Mutating a nanobody against bacterial acylphosphatase

Target, a bacterial acylphosphatase: MEARAEIIVNGLVQGVGFRYFVYREAQSLGLNGFVKNLYTGEVLTVVEGDKALIEELIKKIKIGPMHASVKNCFVNWQETKNEFDDFNIR

Starting binder, a nanobody: QLQLVESGGGLVQAGGSLRLSCTASGSTLNMGWFRQGPGKEREFVAYISPSGDRTYYADSVKGRFTISRDNAKNTLYLQMNSLKSEDTAVYYCAAKDLVRPTDLVWGKGTRVTVSS

Here is the predicted structure of the unmutated complex.
Amino acid sequence: MEARAEIIVNGLVQGVGFRYFVYREAQSLGLNGFVKNLYTGEVLTVVEGDKALIEELIKKIKIGPMHASVKNCFVNWQETKNEFDDFNIR
Amino acid sequence: QLQLVESGGGLVQAGGSLRLSCTASGSTLNMGWFRQGPGKEREFVAYISPSGDRTYYADSVKGRFTISRDNAKNTLYLQMNSLKSEDTAVYYCAAKDLVRPTDLVWGKGTRVTVSS
């Protein structure tokens, strides 16, 4: 089932390789979208693809890379807009 | 058009093993296995990156199933060990297509029946 998720994590999540971690996992799962740092210190991931594969990405995001400390992970599920054909760091 | 053909399904006793194959008509990106049991929705089983260096498994199959691929043969595999009656399903190969990257391409499935 195709879906879209907007995922926001807070905590010690910037400056620890978080965006590259998400990029690598999303590419490996064949998901499309982007990941970016927010000015307020969060990391935003916007992703489209199979819902079960997005759920696998969310599991990875909640863990984060070795030096991250994810405090909260907020997920907003949406209908896919089919707006992406690759996954990028922004 | 990318086509995926599964094989290797059959009847096996609980505790047994089975190896599924999926041959693609051309090069593929990400590939994986999904399954649909009797009266159930299709569910994720396993997924593998284009190079084969990263794998993902549903919790229900971790430690028992192994996904792999042979890119020279355009073939995806699922080694299923320690099979349970709950593993009875039609198993579908899926692949990400370069041409239409928003949707997965699906095979027609191969039936696996695990008898007690």

The site spans two target helices, which bear Leu29 and Leu53, and neighbouring loops and strands, which bear Glu2, Gly30 and Asn32. Numbering is sequential along each chain. All structures and binding effects here are computed, not measured. Each variant is made from, and compared with, the incumbent, the best design so far.

Is the R54Y/P101D variant predicted to strengthen or weaken binding?

Prediction: To weaken it greatly. Binder Arg54 forms a salt bridge with target Glu25, and Pro101 rests against target Asp85. The variant cannot be placed reliably, but losing the bridge or setting an acid beside Asp85 could each hurt.

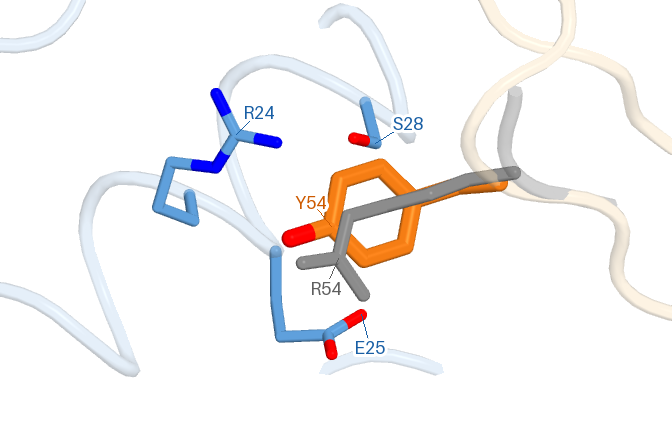
R54Y laid onto the earlier pose by target Arg24, Glu25 and Ser28, with the old side chain gray, the new orange and target residues blue. The close-ups each come from a single predicted structure, whose polar contacts are dashed; the text goes by what most predictions agree on, which may be fewer bonds.

Would swapping the incumbent for the D103G variant improve binding?

Prediction: Yes, greatly, and it becomes the incumbent. Binder Asp103 sits near the like charge of target Glu2. Glycine hardly contacts that residue, so the gain probably comes from relieving repulsion.

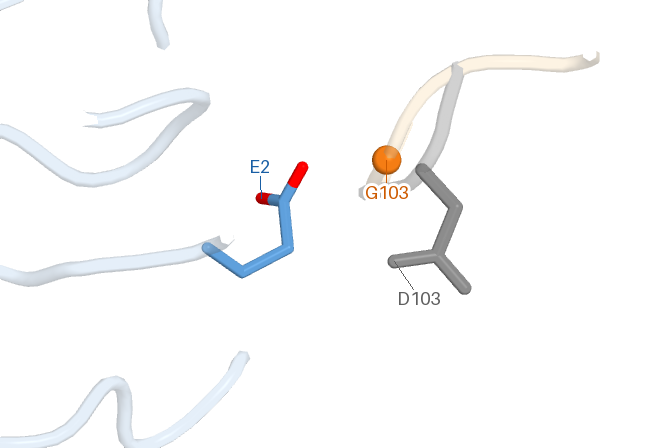
D103G beside target Glu2.

If you try G103E, what outcome would you anticipate?

Prediction: A steep decline. Like glycine, glutamate only grazes target Glu2, but it restores a negative charge and presumably the repulsion.

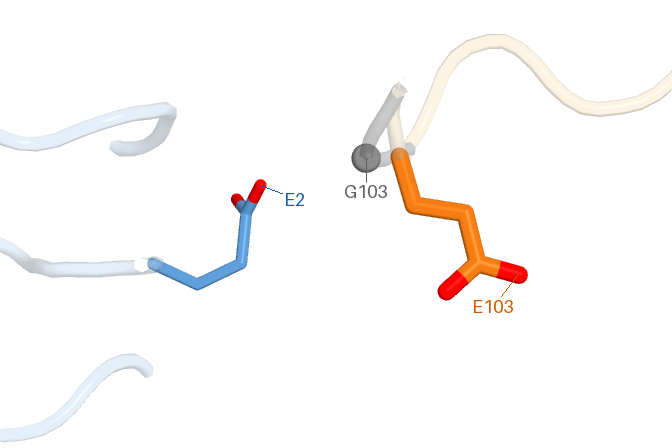
G103E beside target Glu2.

Is Y56F/P101S worth making?

Prediction: Probably not; binding is expected to fall. Binder Phe56 still lies against target Ser28, Leu29 and Lys60 but lacks the hydroxyl that bonds to Glu25. Binder Ser101 loses proline's backbone hydrogen bond to target Asn32 and its contact with Asp85. Either mutation could be responsible.

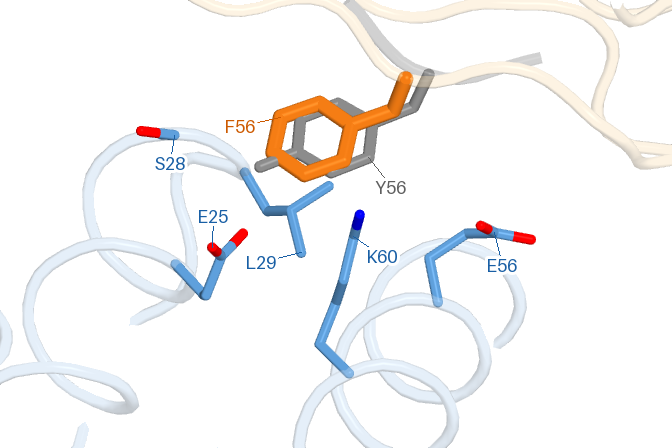
Y56F among target Glu25, Ser28, Leu29 and Lys60.

For binding, is Y56L an upgrade or a downgrade?

Prediction: A large downgrade. Leucine touches target Glu56, giving up tyrosine's hydrogen bond to Glu25 and its packing against Ser28, Leu29 and Lys60. A long aromatic side chain with a polar tip seems better suited to bridging the helices.

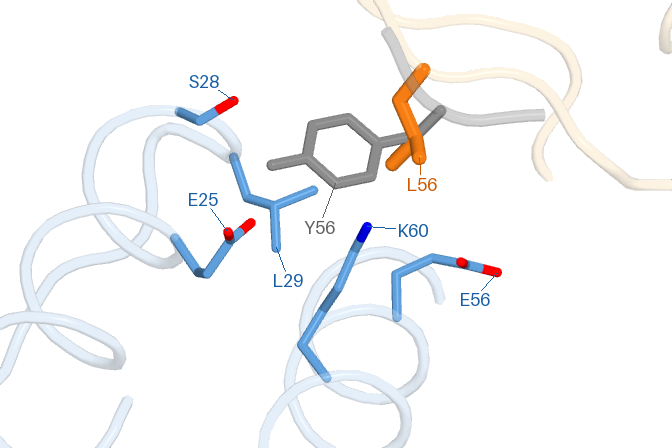
Y56L among target Glu25, Leu29, Glu56 and Lys60.

Could Y47I/T102N weaken the interaction?

Prediction: Unlikely; it should strengthen it, and both mutations carry forward. Binder Ile47 covers target Leu29 and Leu53, as tyrosine does. Binder Asn102 keeps threonine's contact with target Asp85 and adds a hydrogen bond to the Phe84 backbone. That bond may help, though the two mutations' contributions cannot be separated.

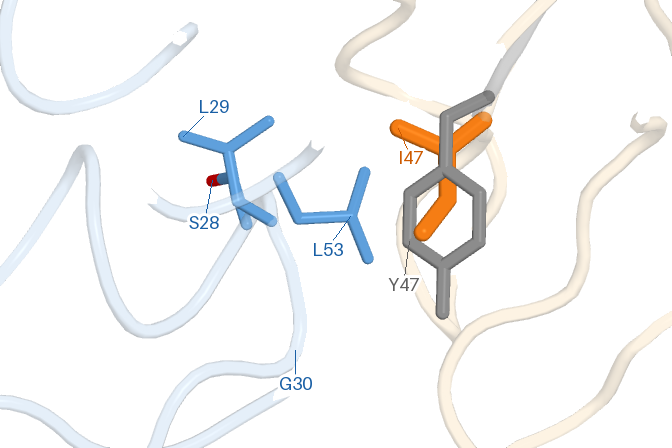
Y47I near target Leu29 and Leu53.

Is N30W/P101Y predicted to strengthen or weaken binding?

Prediction: To weaken it sharply. In the incumbent, Asn30 hydrogen-bonds to the backbone of target Gln27 and Ser28, and Pro101 meets target Asn32 and Asp85. Bulky rings may not fit these close approaches, but without a dependable model of the complex that is conjecture.

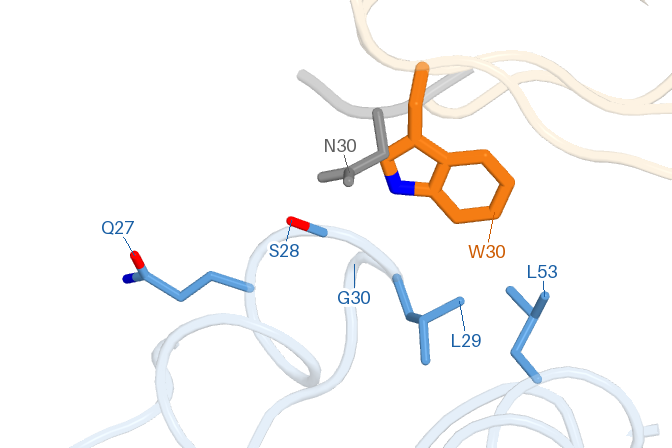
N30W near target Gln27, Ser28 and Gly30.

Would replacing the incumbent with N30P/L104D improve binding?

Prediction: No, a major setback. Proline cannot donate asparagine's hydrogen bonds, and aspartate puts an acid where binder Leu104 skims target Glu2, Asp50 and Leu53. Repulsion is plausible, although no trustworthy binding geometry emerges to show it.

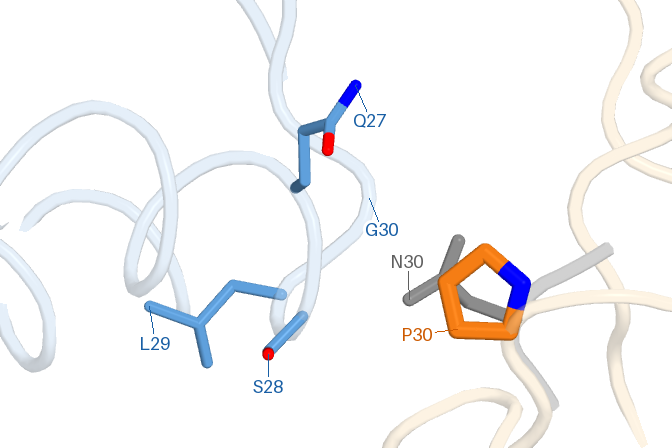
N30P near target Gln27, Ser28 and Gly30.

What would you anticipate from N30H/Y56L?

Prediction: A decline. Binder His30 still bonds to the target backbone, now at Gln27 and Gly30. Binder Leu56 touches target Ser28 and Leu29 but loses Glu25 and Lys60. Given its earlier result alone, Y56L is the likelier cause.

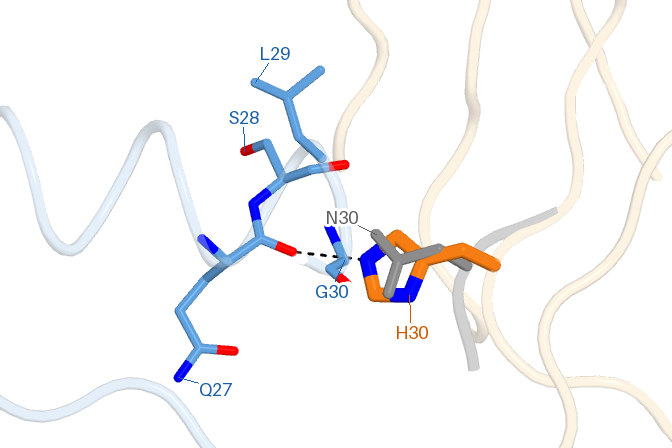
N30H near target Gln27, Ser28 and Gly30.

How about N30Y/L104K: is it worth it?

Prediction: Probably not; binding is expected to fall steeply. The variant trades the amide that bonds to the target backbone for a large ring, and a hydrophobic leucine for a charge. Its placement is uncertain, so contacts cannot explain the result.

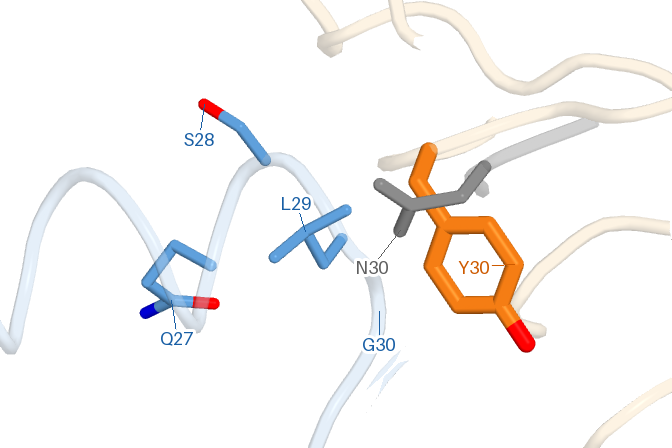
N30Y near target Gln27, Ser28 and Gly30.

Is I47T an upgrade or a downgrade?

Prediction: A downgrade. Isoleucine reaches both Leu29 and Leu53 on the target, whereas threonine keeps only Leu53. The smaller, more polar side chain probably covers this hydrophobic patch less well.

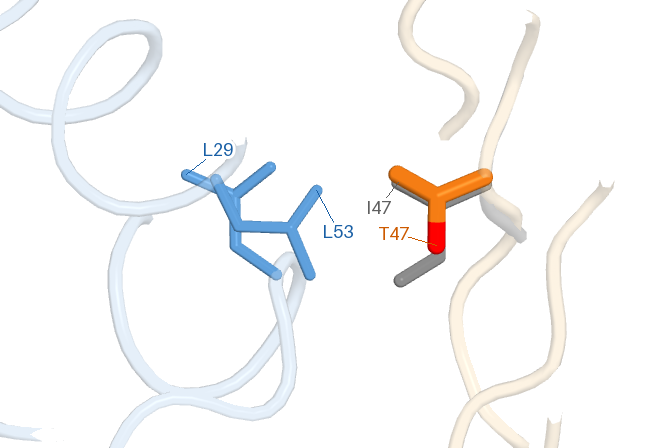
I47T beside target Leu29 and Leu53.

Could N30P alone weaken the interaction?

Prediction: Unlikely; it should strengthen it, making this the new incumbent. Proline gives up the hydrogen bonds to target Gln27 and Ser28 but stays against Gly30. Elsewhere, binder Ser49 gains contact with target Ser28, binder Lys96 bonds to the target's Gly30 backbone, and binder Arg100 forms a salt bridge with target Glu2. Proline's rigidity may settle the binder into a better fit. The result also points to L104D as the liability in N30P/L104D.

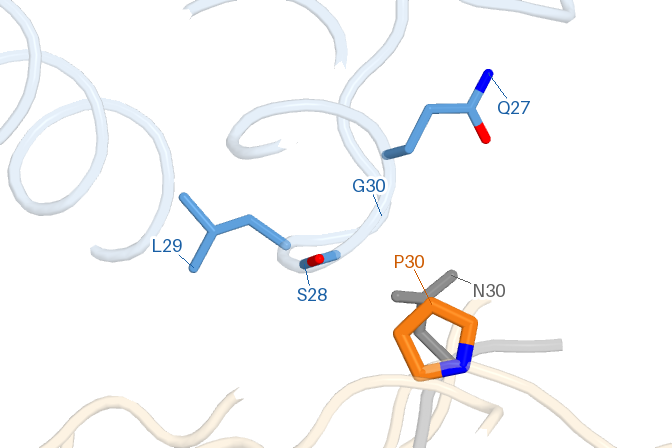
N30P with target Gln27, Ser28, Leu29 and Gly30.

Is N102D predicted to strengthen or weaken binding?

Prediction: To weaken it greatly. In the current incumbent, Asn102 nestles against target Glu2, Glu48 and Gly49 and hydrogen-bonds to Asn32, Glu48, Thr80 and Asn82. Aspartate makes only glancing contacts, and binder Arg100 loses its salt bridge. Though similar in size, a charged carboxylate cannot donate hydrogen bonds and is probably repelled by this acidic pocket.

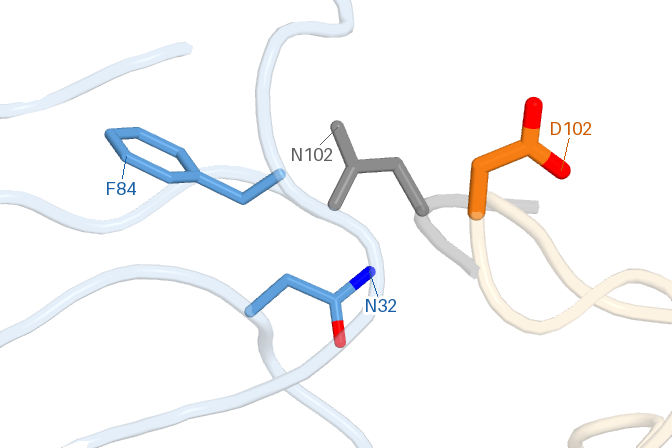
N102D near target Asn32 and Phe84, with the old binder laid onto the new pose.

Would swapping the incumbent for G103R/L104W improve binding?

Prediction: No, a large setback. Binder Arg103 finds no stable partner, although glycine there lies near target Glu2. Binder Trp104 meets target Leu53 in place of leucine's contact with Asp50. The hydrogen bond from Lys96 to target Asn32 and the salt bridge from Arg100 also go. Added bulk at either position may displace the loop.

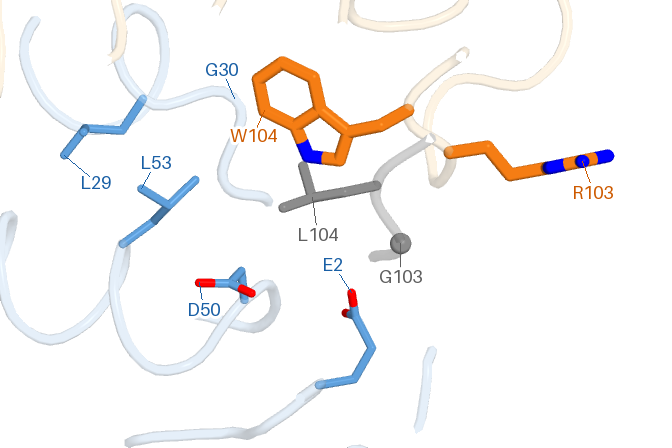
G103R/L104W near target Glu2, Asp50 and Leu53.

If you try S49P/N102G, what would you expect?

Prediction: A decline. Binder Pro49 touches target Ser28 as serine does, while Gly102 replaces asparagine's network with only a backbone hydrogen bond to target Asn32. Emptying the pocket is a likely cause, though proline may contribute.

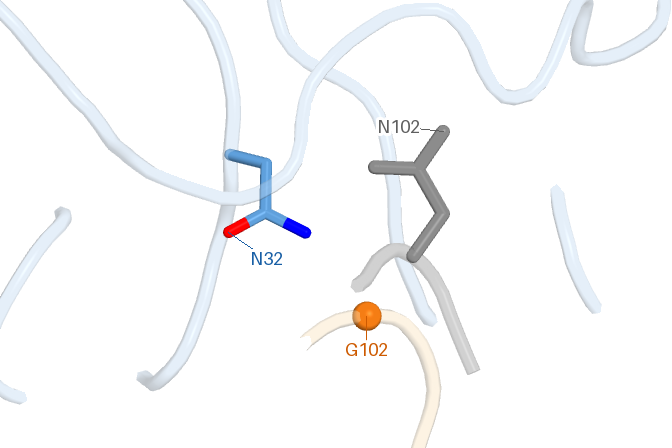
N102G near target Asn32, with the old binder laid onto the new pose.

Is K96R worth making?

Prediction: Probably not; weaker binding is expected. Arginine keeps the contact with target Gly30 and the hydrogen bond to Asn32, but bonds to the backbone of Asp85 instead of Gly30. Binder Phe34 also loses target Leu53. With charge unchanged, arginine's larger tip may be what shifts the fit.

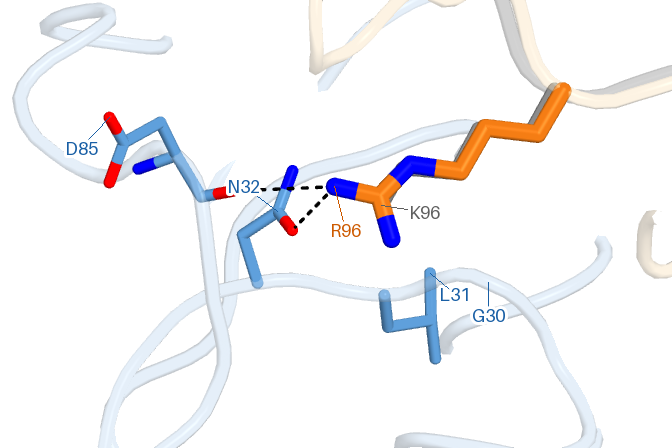
K96R among target Gly30, Asn32 and Asp85.

The best design overall carries N30P/Y47I/T102N/D103G and is predicted to bind far better than the start: QLQLVESGGGLVQAGGSLRLSCTASGSTLPMGWFRQGPGKEREFVAIISPSGDRTYYADSVKGRFTISRDNAKNTLYLQMNSLKSEDTAVYYCAAKDLVRPNGLVWGKGTRVTVSS

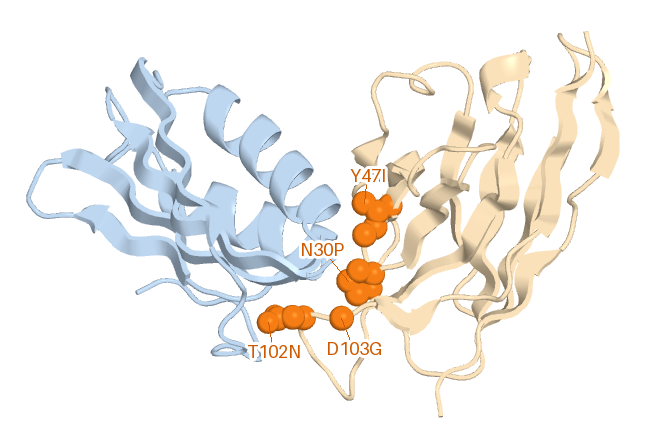
The final complex, with the target pale blue, the binder pale orange and side chains that differ from the start as orange spheres.

What does this target want from a binder?

Over the helices, the predictions favor hydrophobic cover with polar edges. Binder Ile47 spans target Leu29 and Leu53, supported by the binder's Phe34 and Phe44. Position 56 suits tyrosine, whose ring packs across the helices while its hydroxyl reaches target Glu25. Around them, binder Asp53, Arg54 and Asp59 pair with target Arg24, Glu25 and Lys59, respectively.

Along the loops and strands, they favor a binder with compact prolines at 30 and 101, lysine at 96 for target Gly30 and Asn32, and arginine at 100 for target Glu2. Position 102 suits a neutral amide that can donate hydrogen bonds, followed by glycine at 103 and leucine at 104.

The predictions argue most clearly against acids at binder positions 102 to 104, which face an acidic surface, and against shrinking Ile47 or Tyr56. Large side chains at 30, 101, 103 and 104 also look risky, though that evidence comes mostly from paired mutations.